Side-chain changes in a minibinder against a MoaD/ThiS family protein

The starting design is a 93-residue helical minibinder that lays its second helix across the target, a MoaD/ThiS family protein from a Clostridia bacterium.

Target sequence: MACFYYSLKTYSAEGSFNIEGKLVLPVQDITLEDFLKEISKKLGEDLNLVSADHGDHLILVNKMRVDWEREKKMLLFDGDQLVWIAPPFGG

Starting design: GKELEKAFKALAEAGAKELATKVAARFIIFEANELMIKDAGPDRRRRLMRKQNRVAREIRRLLKELRKEVKSFPDKAELLQKIDVLEDKLDSQ

In silico complex, binder last:
Amino acid sequence: MACFYYSLKTYSAEGSFNIEGKLVLPVQDITLEDFLKEISKKLGEDLNLVSADHGDHLILVNKMRVDWEREKKMLLFDGDQLVWIAPPFGG
Amino acid sequence: GKELEKAFKALAEAGAKELATKVAARFIIFEANELMIKDAGPDRRRRLMRKQNRVAREIRRLLKELRKEVKSFPDKAELLQKIDVLEDKLDSQ
């Protein structure tokens, strides 16, 4: 069992808000792509967080920016934290 | 965002955290799509507009579930007003 952390954030002209959560999964590691799919299952499949249609959102893993197109298969391990930030990136 | 954040916090504190979280996640996507649609070329705009319509329909469905859930709560009048705020934000665009 490993514990993985996530947050979804927005930064709008009127301010910012986010949601935070964690998933405890029966694995030792998980790809970034599969972790986003698991978050979508928890929050709703219609969210489709794995869609990188435009590269407009920002993904951080352990506070480091990740290039989604190149890094979909990177592994996350117990205790890792993902931040998904919706566009636009601040002003 | 401040009105939205207050509404989600009130709903979560009252005991509707799971549904409120699902609505909040979709508002995050909805607002991002609105901004992306403004600058999108024709094909991307069509895809984003279809996505936007689907997200809005899901938000409305979840708000109906939230209204049903909060009717059993002691502070239902206040919570229904917060849900009205969320629905008004959705309808304004």

Along that helix, binder Thr21 and Ile28 cover target strand residues, including Phe17 and Ile19, while binder Ala25 and Arg26 meet the helical target residue Leu47. Binder Ile29 rests against target Trp84, and binder Ala32, Leu35 and Met36 reach the target loop containing Pro87 and Pro88. The first helix also leans on Phe17, and the third and fourth add salt bridges. All structures and outcomes here are computed predictions, and none has been confirmed by experiment.

Each step makes one or more swaps in the parent sequence, the best binder design up to that point, and is judged against it.

1. Ala32→Val enlarges a second-helix residue that lies against target Pro87. The variant is predicted to bind less strongly than the parent sequence and is set aside. It cannot be placed on the target with confidence, so its contacts are unknown. A plausible inference is that the branched valine needs more room than the proline loop allows.

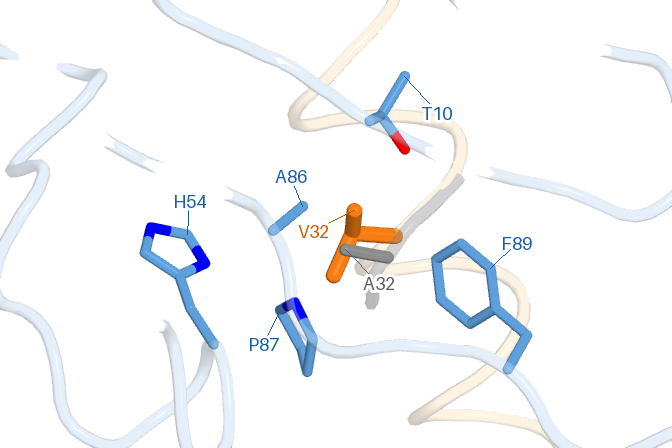
Binder Ala32→Val near target Thr10, His54, Ala86, Pro87 and Phe89, with the old side chain gray, the new one orange and the target's residues blue. Here and below, any dashes link polar atoms that lie close in one sampled model; the text follows the consensus of the predictions, so the two can differ.

2. Lys2→Arg, Ala32→Gly and Glu58→Ser are made together. In the binder, Lys2 grazes target Glu14, Ala32 rests on target Pro87, and third-helix Glu58 sits near the like charge of target Asp46. The combination strengthens predicted binding and becomes the parent sequence. Arg2 still only grazes Glu14, Gly32 makes light contact with Pro87, and Ser58 hydrogen-bonds to Asp46. Relief of charge repulsion and extra room beside the proline could both help, but neither is tested alone.

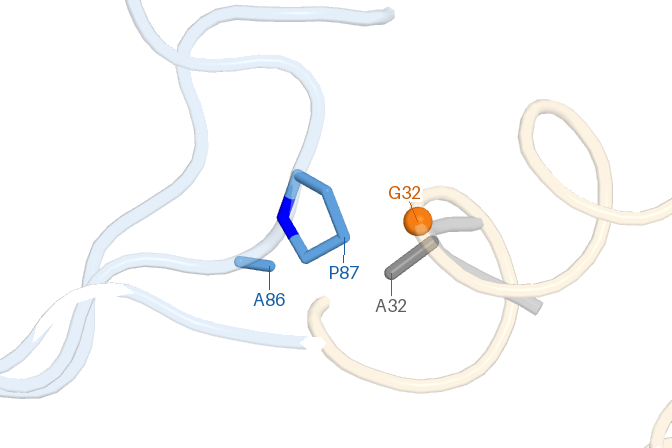
Binder Ala32→Gly beside target Ala86 and Pro87.

3. Glu3→Phe alters a first-helix position with no lasting contact with the target. Grafting it onto the parent sequence leaves the modelled grip about the same, and it is not kept. The new ring finds no partner either, which probably explains the indifference. Elsewhere, binder Leu4 gains contact with target Phe17, while binder Ala25 leaves target Leu47 and binder Lys89 loses its salt bridge to target Glu14.

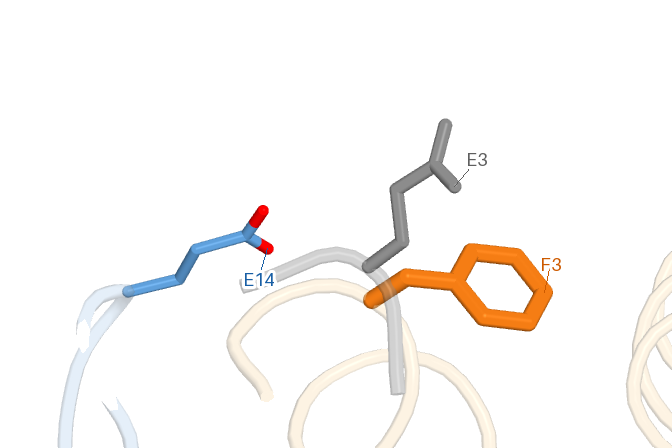
Binder Glu3→Phe with target Glu14.

4. Glu5→Asp, Ala24→Glu and Arg47→Glu come as a group. Binder Glu5 lies against target Phe17, Ala24 brushes target Phe17 and Ile19, and third-helix Arg47 has no regular partner. Set against the parent sequence, the variant is inferior in predicted binding and is dropped. The shorter Asp5 loses the ring, Glu24 presses on hydrophobic Ile19, and Glu47 lies near the like charge of target Asp53. Any of these might outweigh the new contacts that binder Leu4 and Glu31 make with Phe17.

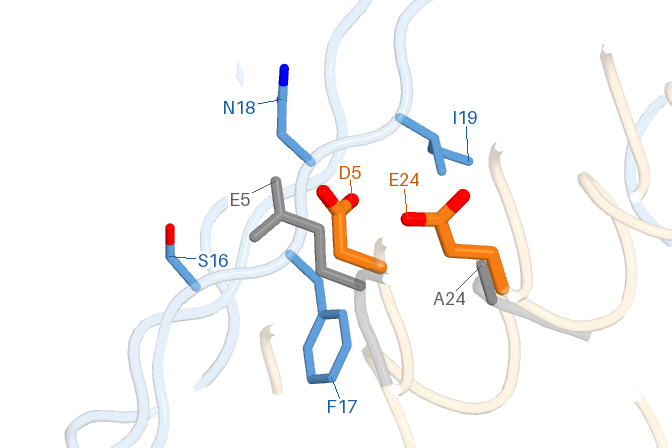
Binder Ala24→Glu and Glu5→Asp with target Ser16, Phe17, Asn18 and Ile19.

5. Ile28→Phe replaces a second-helix residue nestled among target Leu8, Lys9, Thr10, Phe17 and Asn18. The prediction is of far weaker binding, and the parent sequence stands. No reliable docked arrangement emerges. The isoleucine appears to fit these strands closely, so a large, rigid ring may keep the helix from seating.

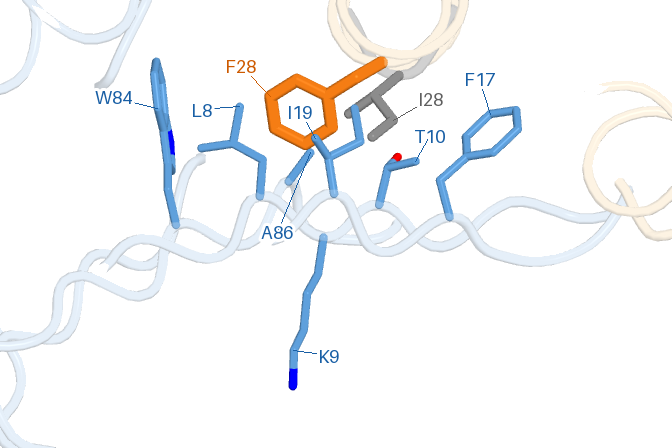
Binder Ile28→Phe among target Leu8, Lys9, Thr10, Phe17, Ile19, Trp84 and Ala86.

6. Glu5→Gln removes the charge from a first-helix side chain resting on target Phe17. The swap leaves computed binding essentially as it is and is not retained. Gln5 keeps the ring contact and hydrogen-bonds to the backbone of target Asn18, while binder Lys89 loses its salt bridge to target Glu14. Since glutamine matches glutamate in length, reach may matter more here than charge.

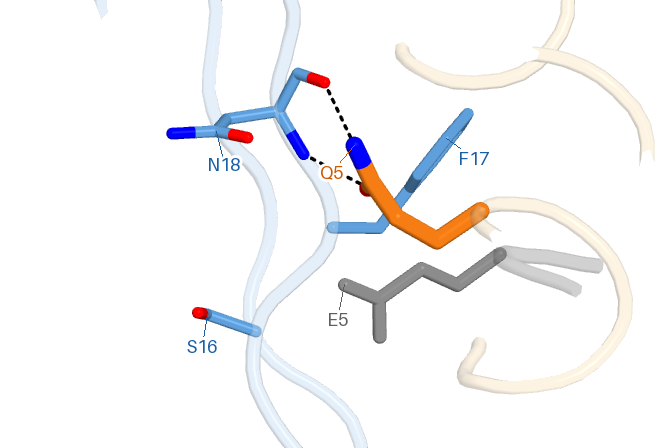
Binder Glu5→Gln with target Ser16, Phe17 and Asn18.

7. Leu35→Gln puts a polar residue where the second helix meets target Ser12 and Pro88. The predicted hold on the target is little changed, so the parent sequence keeps its leucine. Gln35 lies along target Pro88, Phe89 and Gly90, and binder Ala25 slips from target Leu47. This loop seems to accept either side chain, perhaps because an amide can stay partly in water there.

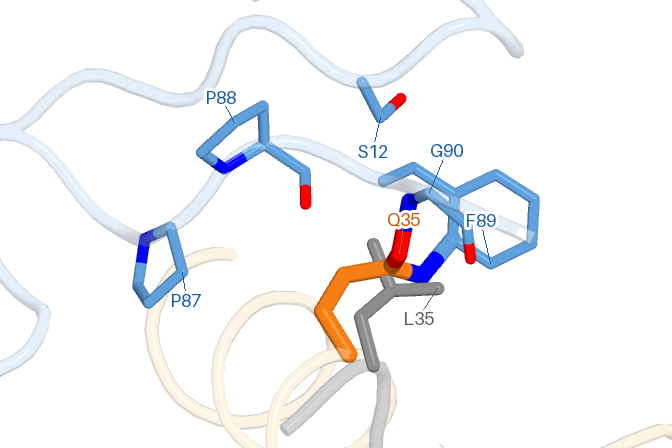
Binder Leu35→Gln with target Ser12, Pro87, Pro88, Phe89 and Gly90.

8. Met36→Tyr changes the neighbouring binder residue, which contacts target Asp56 and Pro87. In the computed comparison the variant is inferior, and it goes no further. Tyr36 preserves both contacts and adds a hydrogen bond to the Asp56 backbone, although binder Ala25 loses target Leu47. The contacts do not readily explain the decline; flexible methionine may simply fit between these loops better than a ring.

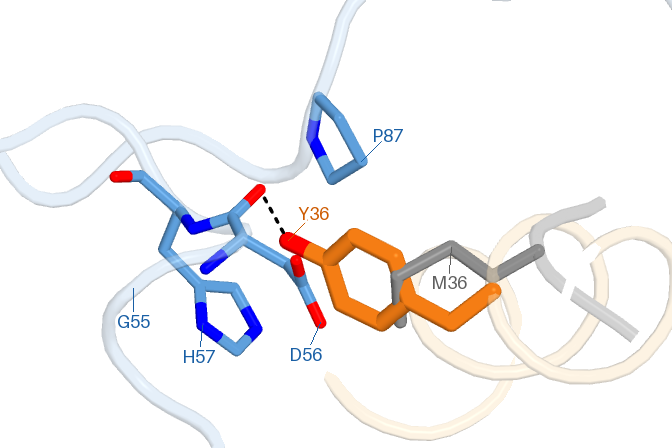
Binder Met36→Tyr with target Gly55, Asp56, His57 and Pro87.

9. Arg26→His replaces a second-helix residue that forms a salt bridge with target Asp46, hydrogen-bonds to the backbone of target Leu43 and leans on target Leu47. The variant is expected to bind more strongly and becomes the parent sequence. His26 hydrogen-bonds to Asp46 and stays against Leu47, while binder Ala25 shifts from Leu47 to Leu43. A compact polar ring may let the two helices settle together better while still giving the aspartate a partner.

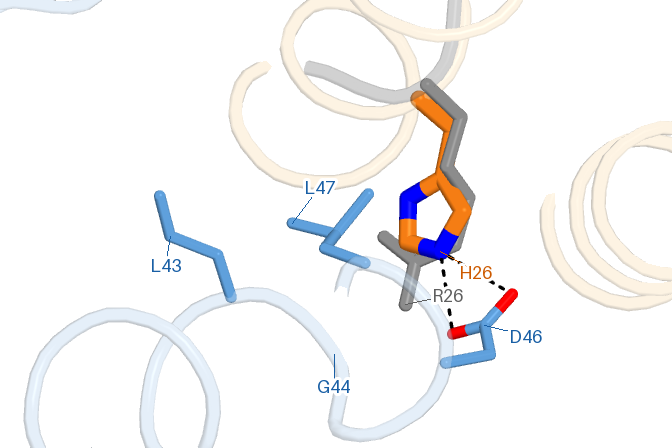
Binder Arg26→His with target Leu43, Gly44, Asp46 and Leu47.

10. Arg2→Asn shortens a residue at the binder's amino terminus that only skims target Glu14. The swap makes no clear difference to modelled binding, and arginine stays. Asn2 brushes the target from Glu14 to Phe17 without engaging it firmly, suggesting that this position contributes little.

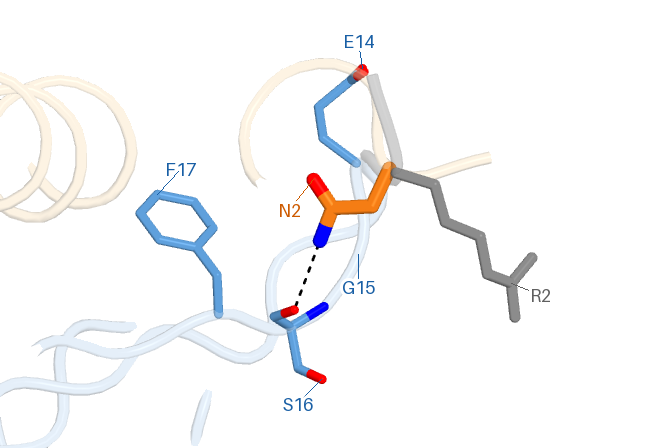
Binder Arg2→Asn with target Glu14, Gly15, Ser16 and Phe17.

11. His26→Phe exchanges the ring that hydrogen-bonds to target Asp46 and touches target Leu47 for a nonpolar one. Grafting it onto the parent sequence loosens the predicted grip, and it is discarded. Phe26 contacts target Gly44, Asp46 and Leu47, and binder Ala25 regains Leu47, but the hydrogen bond is gone. Covering a carboxylate without offering it a donor is the likely cost.

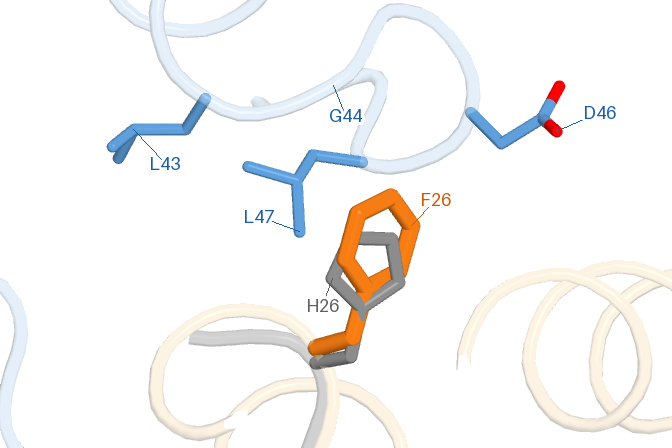
Binder His26→Phe with target Leu43, Gly44, Asp46 and Leu47.

12. Met36→His, Val55→Asn and Ser58→Tyr are combined. Binder Met36 rests on target Asp56 and Pro87, while on the third helix Val55 grazes target Asp46 and Ser58 hydrogen-bonds to it. Predicted binding is far inferior to that of the parent sequence, which is retained. His36 and Asn55 keep the old contacts, but Tyr58 lies against target Gly44 and Asp46, and neither it nor binder His26 hydrogen-bonds to the aspartate. Binder Glu31 also loses a hydrogen bond to target Ser12. Disruption around Asp46 is a reasonable suspect, though no swap is isolated.

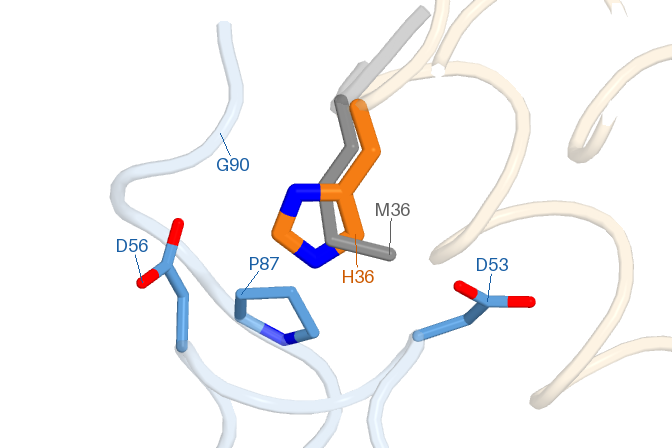
Binder Met36→His with target Asp53, Asp56, Pro87 and Gly90.

13. His26→Leu places an aliphatic side chain at the position that hydrogen-bonds to target Asp46 and leans on target Leu47. The variant is predicted to bind much less strongly and is not carried forward. Leu26 touches both residues without the hydrogen bond, and new contacts from binder Ala24, Ala25 and Ser58 do not compensate. As with phenylalanine, the missing donor probably matters, and leucine also lacks a flat ring.

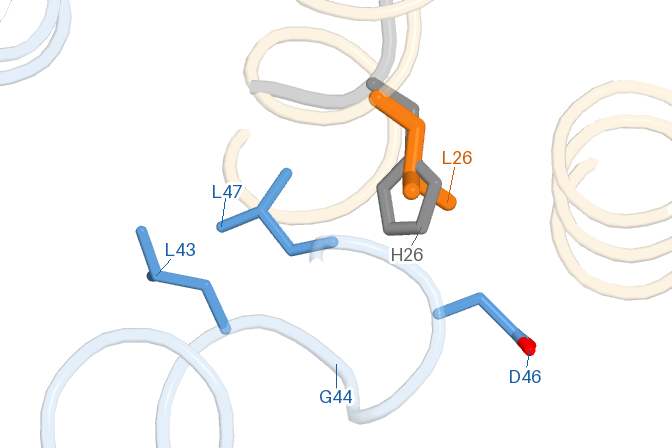
Binder His26→Leu with target Leu43, Gly44, Asp46 and Leu47.

14. Glu5→Ala, Ala24→Ser and Lys51→Val enter together. Binder Glu5 rests on target Phe17, Ala24 skims target Phe17 and Ile19, and third-helix Lys51 hydrogen-bonds to target His54. The set weakens computed binding and is dropped. Ala5 hardly reaches the ring, Ser24 remains in light contact, and Val51 is out of touch with the target. Binder Ile28 also loses target Lys9, and binder Glu31 its bond to target Ser12. Lost reach at binder positions 5 and 51 may be responsible, but the effects cannot be separated.

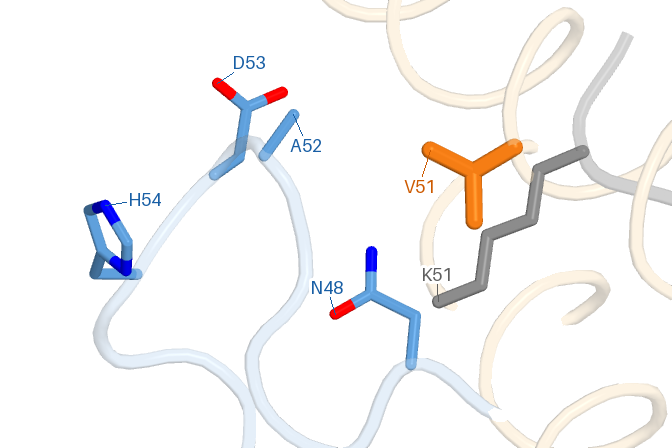
Binder Lys51→Val with target Asn48, Ala52, Asp53 and His54.

15. Glu31→Leu replaces a second-helix acid that hydrogen-bonds to target Ser12. Grafting it onto the parent sequence improves the modelled grip, and the swap is carried forward. Leu31 settles against target Glu14 and Phe17, and binder Lys51 gains a hydrogen bond to the backbone of target Leu47. Covering the aromatic ring, while removing a negative charge near Glu14, is apparently worth more than the serine bond.

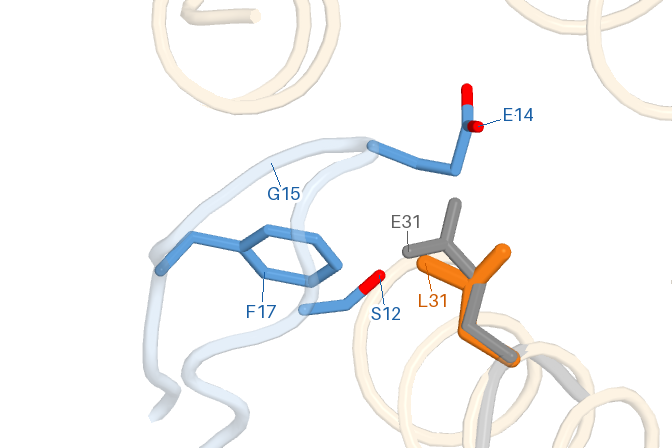
Binder Glu31→Leu with target Ser12, Glu14, Gly15 and Phe17.

16. Leu4→Val trims a first-helix side chain lying against target Phe17. Compared with the parent sequence, the variant is inferior in expected binding, so leucine remains. Val4 still meets the ring, and binder Lys89 now nestles against target Glu14, so the contacts offer no clear explanation. Valine's shorter reach and lower helix propensity are possible causes.

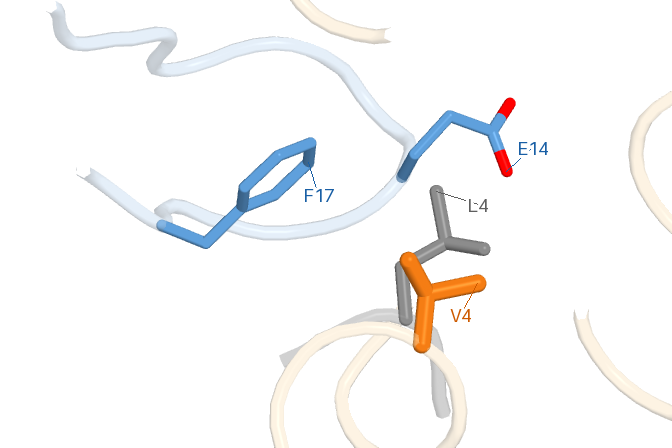
Binder Leu4→Val with target Glu14 and Phe17.

17. Gly1→Ile, Ile28→Val and Ile29→Met are applied at once. Binder Gly1 brushes the target loop from Ala13 to Ser16, Ile28 sits on target Leu8, Lys9, Thr10 and Phe17, and Ile29 meets target Leu47, His54 and Trp84. Binding is predicted to be far weaker, and none of the swaps is kept. Ile1 reaches Phe17, Val28 retains its predecessor's partners, and Met29 loses His54. Despite some gains elsewhere, binder Leu4, Thr21 and Leu31 lose target Phe17, Ile19 and Glu14, respectively. Reshaping both central isoleucines may disturb the fit, though the terminal swap could share the blame.

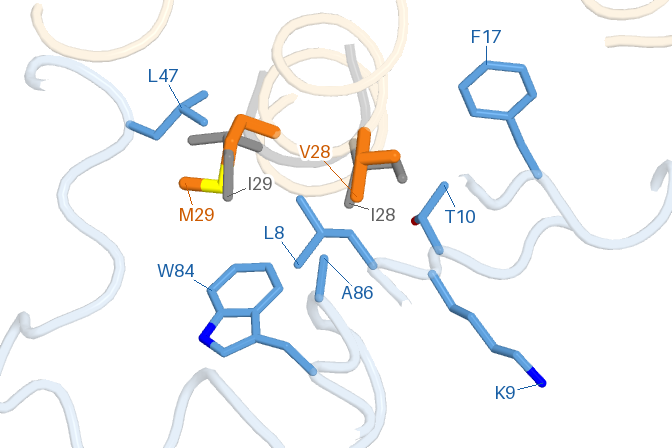
Binder Ile28→Val and Ile29→Met with target Leu8, Lys9, Thr10, Phe17, Leu47, Trp84 and Ala86.

18. Ala24→Gly removes a second-helix methyl group that now rests on target Phe17. The swap weakens modelled binding and is set aside. Gly24 only skims target Phe17 and Ile19, and binder Leu31 loses the ring, although binder Ile28 gains Ile19. The methyl probably both fills a small hydrophobic space and steadies the helix.

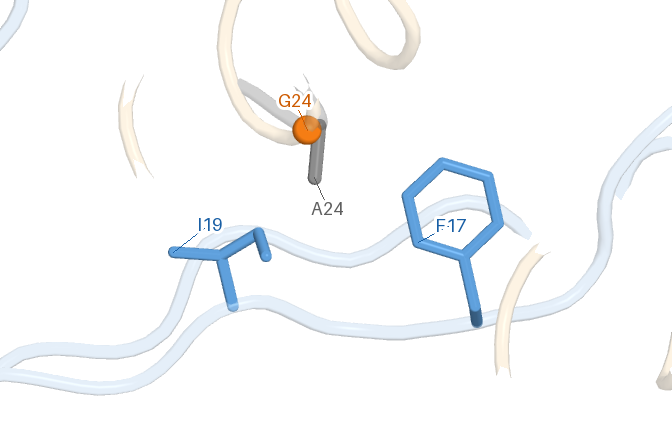
Binder Ala24→Gly with target Phe17 and Ile19.

19. Gly1→Ser, Leu31→Gln and Ser58→Asn are introduced jointly. Binder Gly1 grazes the target loop around Glu14, Leu31 covers target Glu14 and Phe17, and Ser58 hydrogen-bonds to target Asp46. Together they loosen the predicted grip, and the parent sequence stands. Ser1 forms a backbone-to-backbone hydrogen bond with Glu14, but Gln31 touches the target only lightly and Asn58 disengages. Binder Leu4, Lys51 and Lys89 also lose their links to target Phe17, Leu47 and Glu14, respectively. Poorer cover of Phe17 and the lost bond to Asp46 may both contribute.

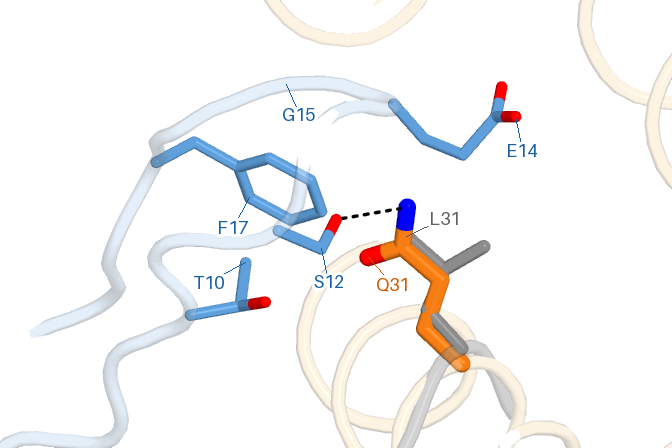
Binder Leu31→Gln with target Thr10, Ser12, Glu14, Gly15 and Phe17.

The best design overall comes from step 15 and carries Lys2→Arg, Arg26→His, Glu31→Leu, Ala32→Gly and Glu58→Ser. Its interface is modelled with confidence, and its predicted binding is far better than that of the starting design.

Final design: GRELEKAFKALAEAGAKELATKVAAHFIIFLGNELMIKDAGPDRRRRLMRKQNRVARSIRRLLKELRKEVKSFPDKAELLQKIDVLEDKLDSQ

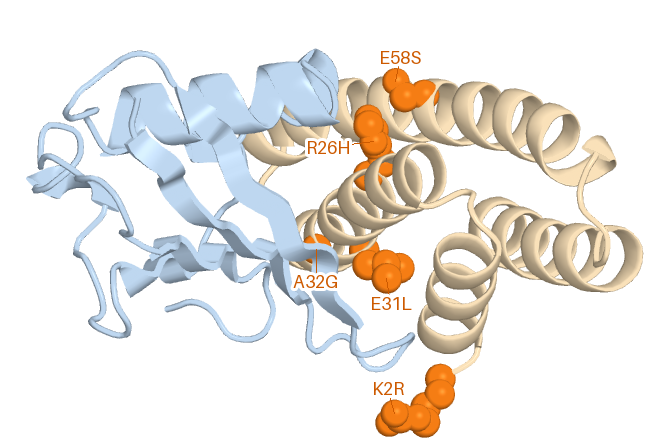
The whole final complex, with the target pale blue, the binder pale orange and the side chains that differ from the start as orange spheres.

For this target, the predictions favor close, mostly hydrophobic cover of the strands around Phe17. Binder Leu4, Phe8, Ala24, Ile28 and Leu31 supply it, with either glutamate or glutamine at position 5, while binder Ile29 spans target Leu47, His54 and Trp84. Size matters: variants with a ring at binder position 28, or less side chain at 4 or 24, fare worse.

At target Asp46, the predictions favor compact hydrogen-bond donors, namely histidine at binder position 26 and, with less direct evidence, serine at 58. Nonpolar residues at 26 are best avoided, and probably so are acids near target Asp46 or Asp53. Binder Arg47 and Lys51 suit target Asp53 and His54, although neither is varied alone. Beside target Pro87, the preference is for a very small residue at binder position 32 and for methionine over tyrosine at 36. Binder positions 2, 3 and 35 tolerate the alternatives tried and appear to offer the most freedom.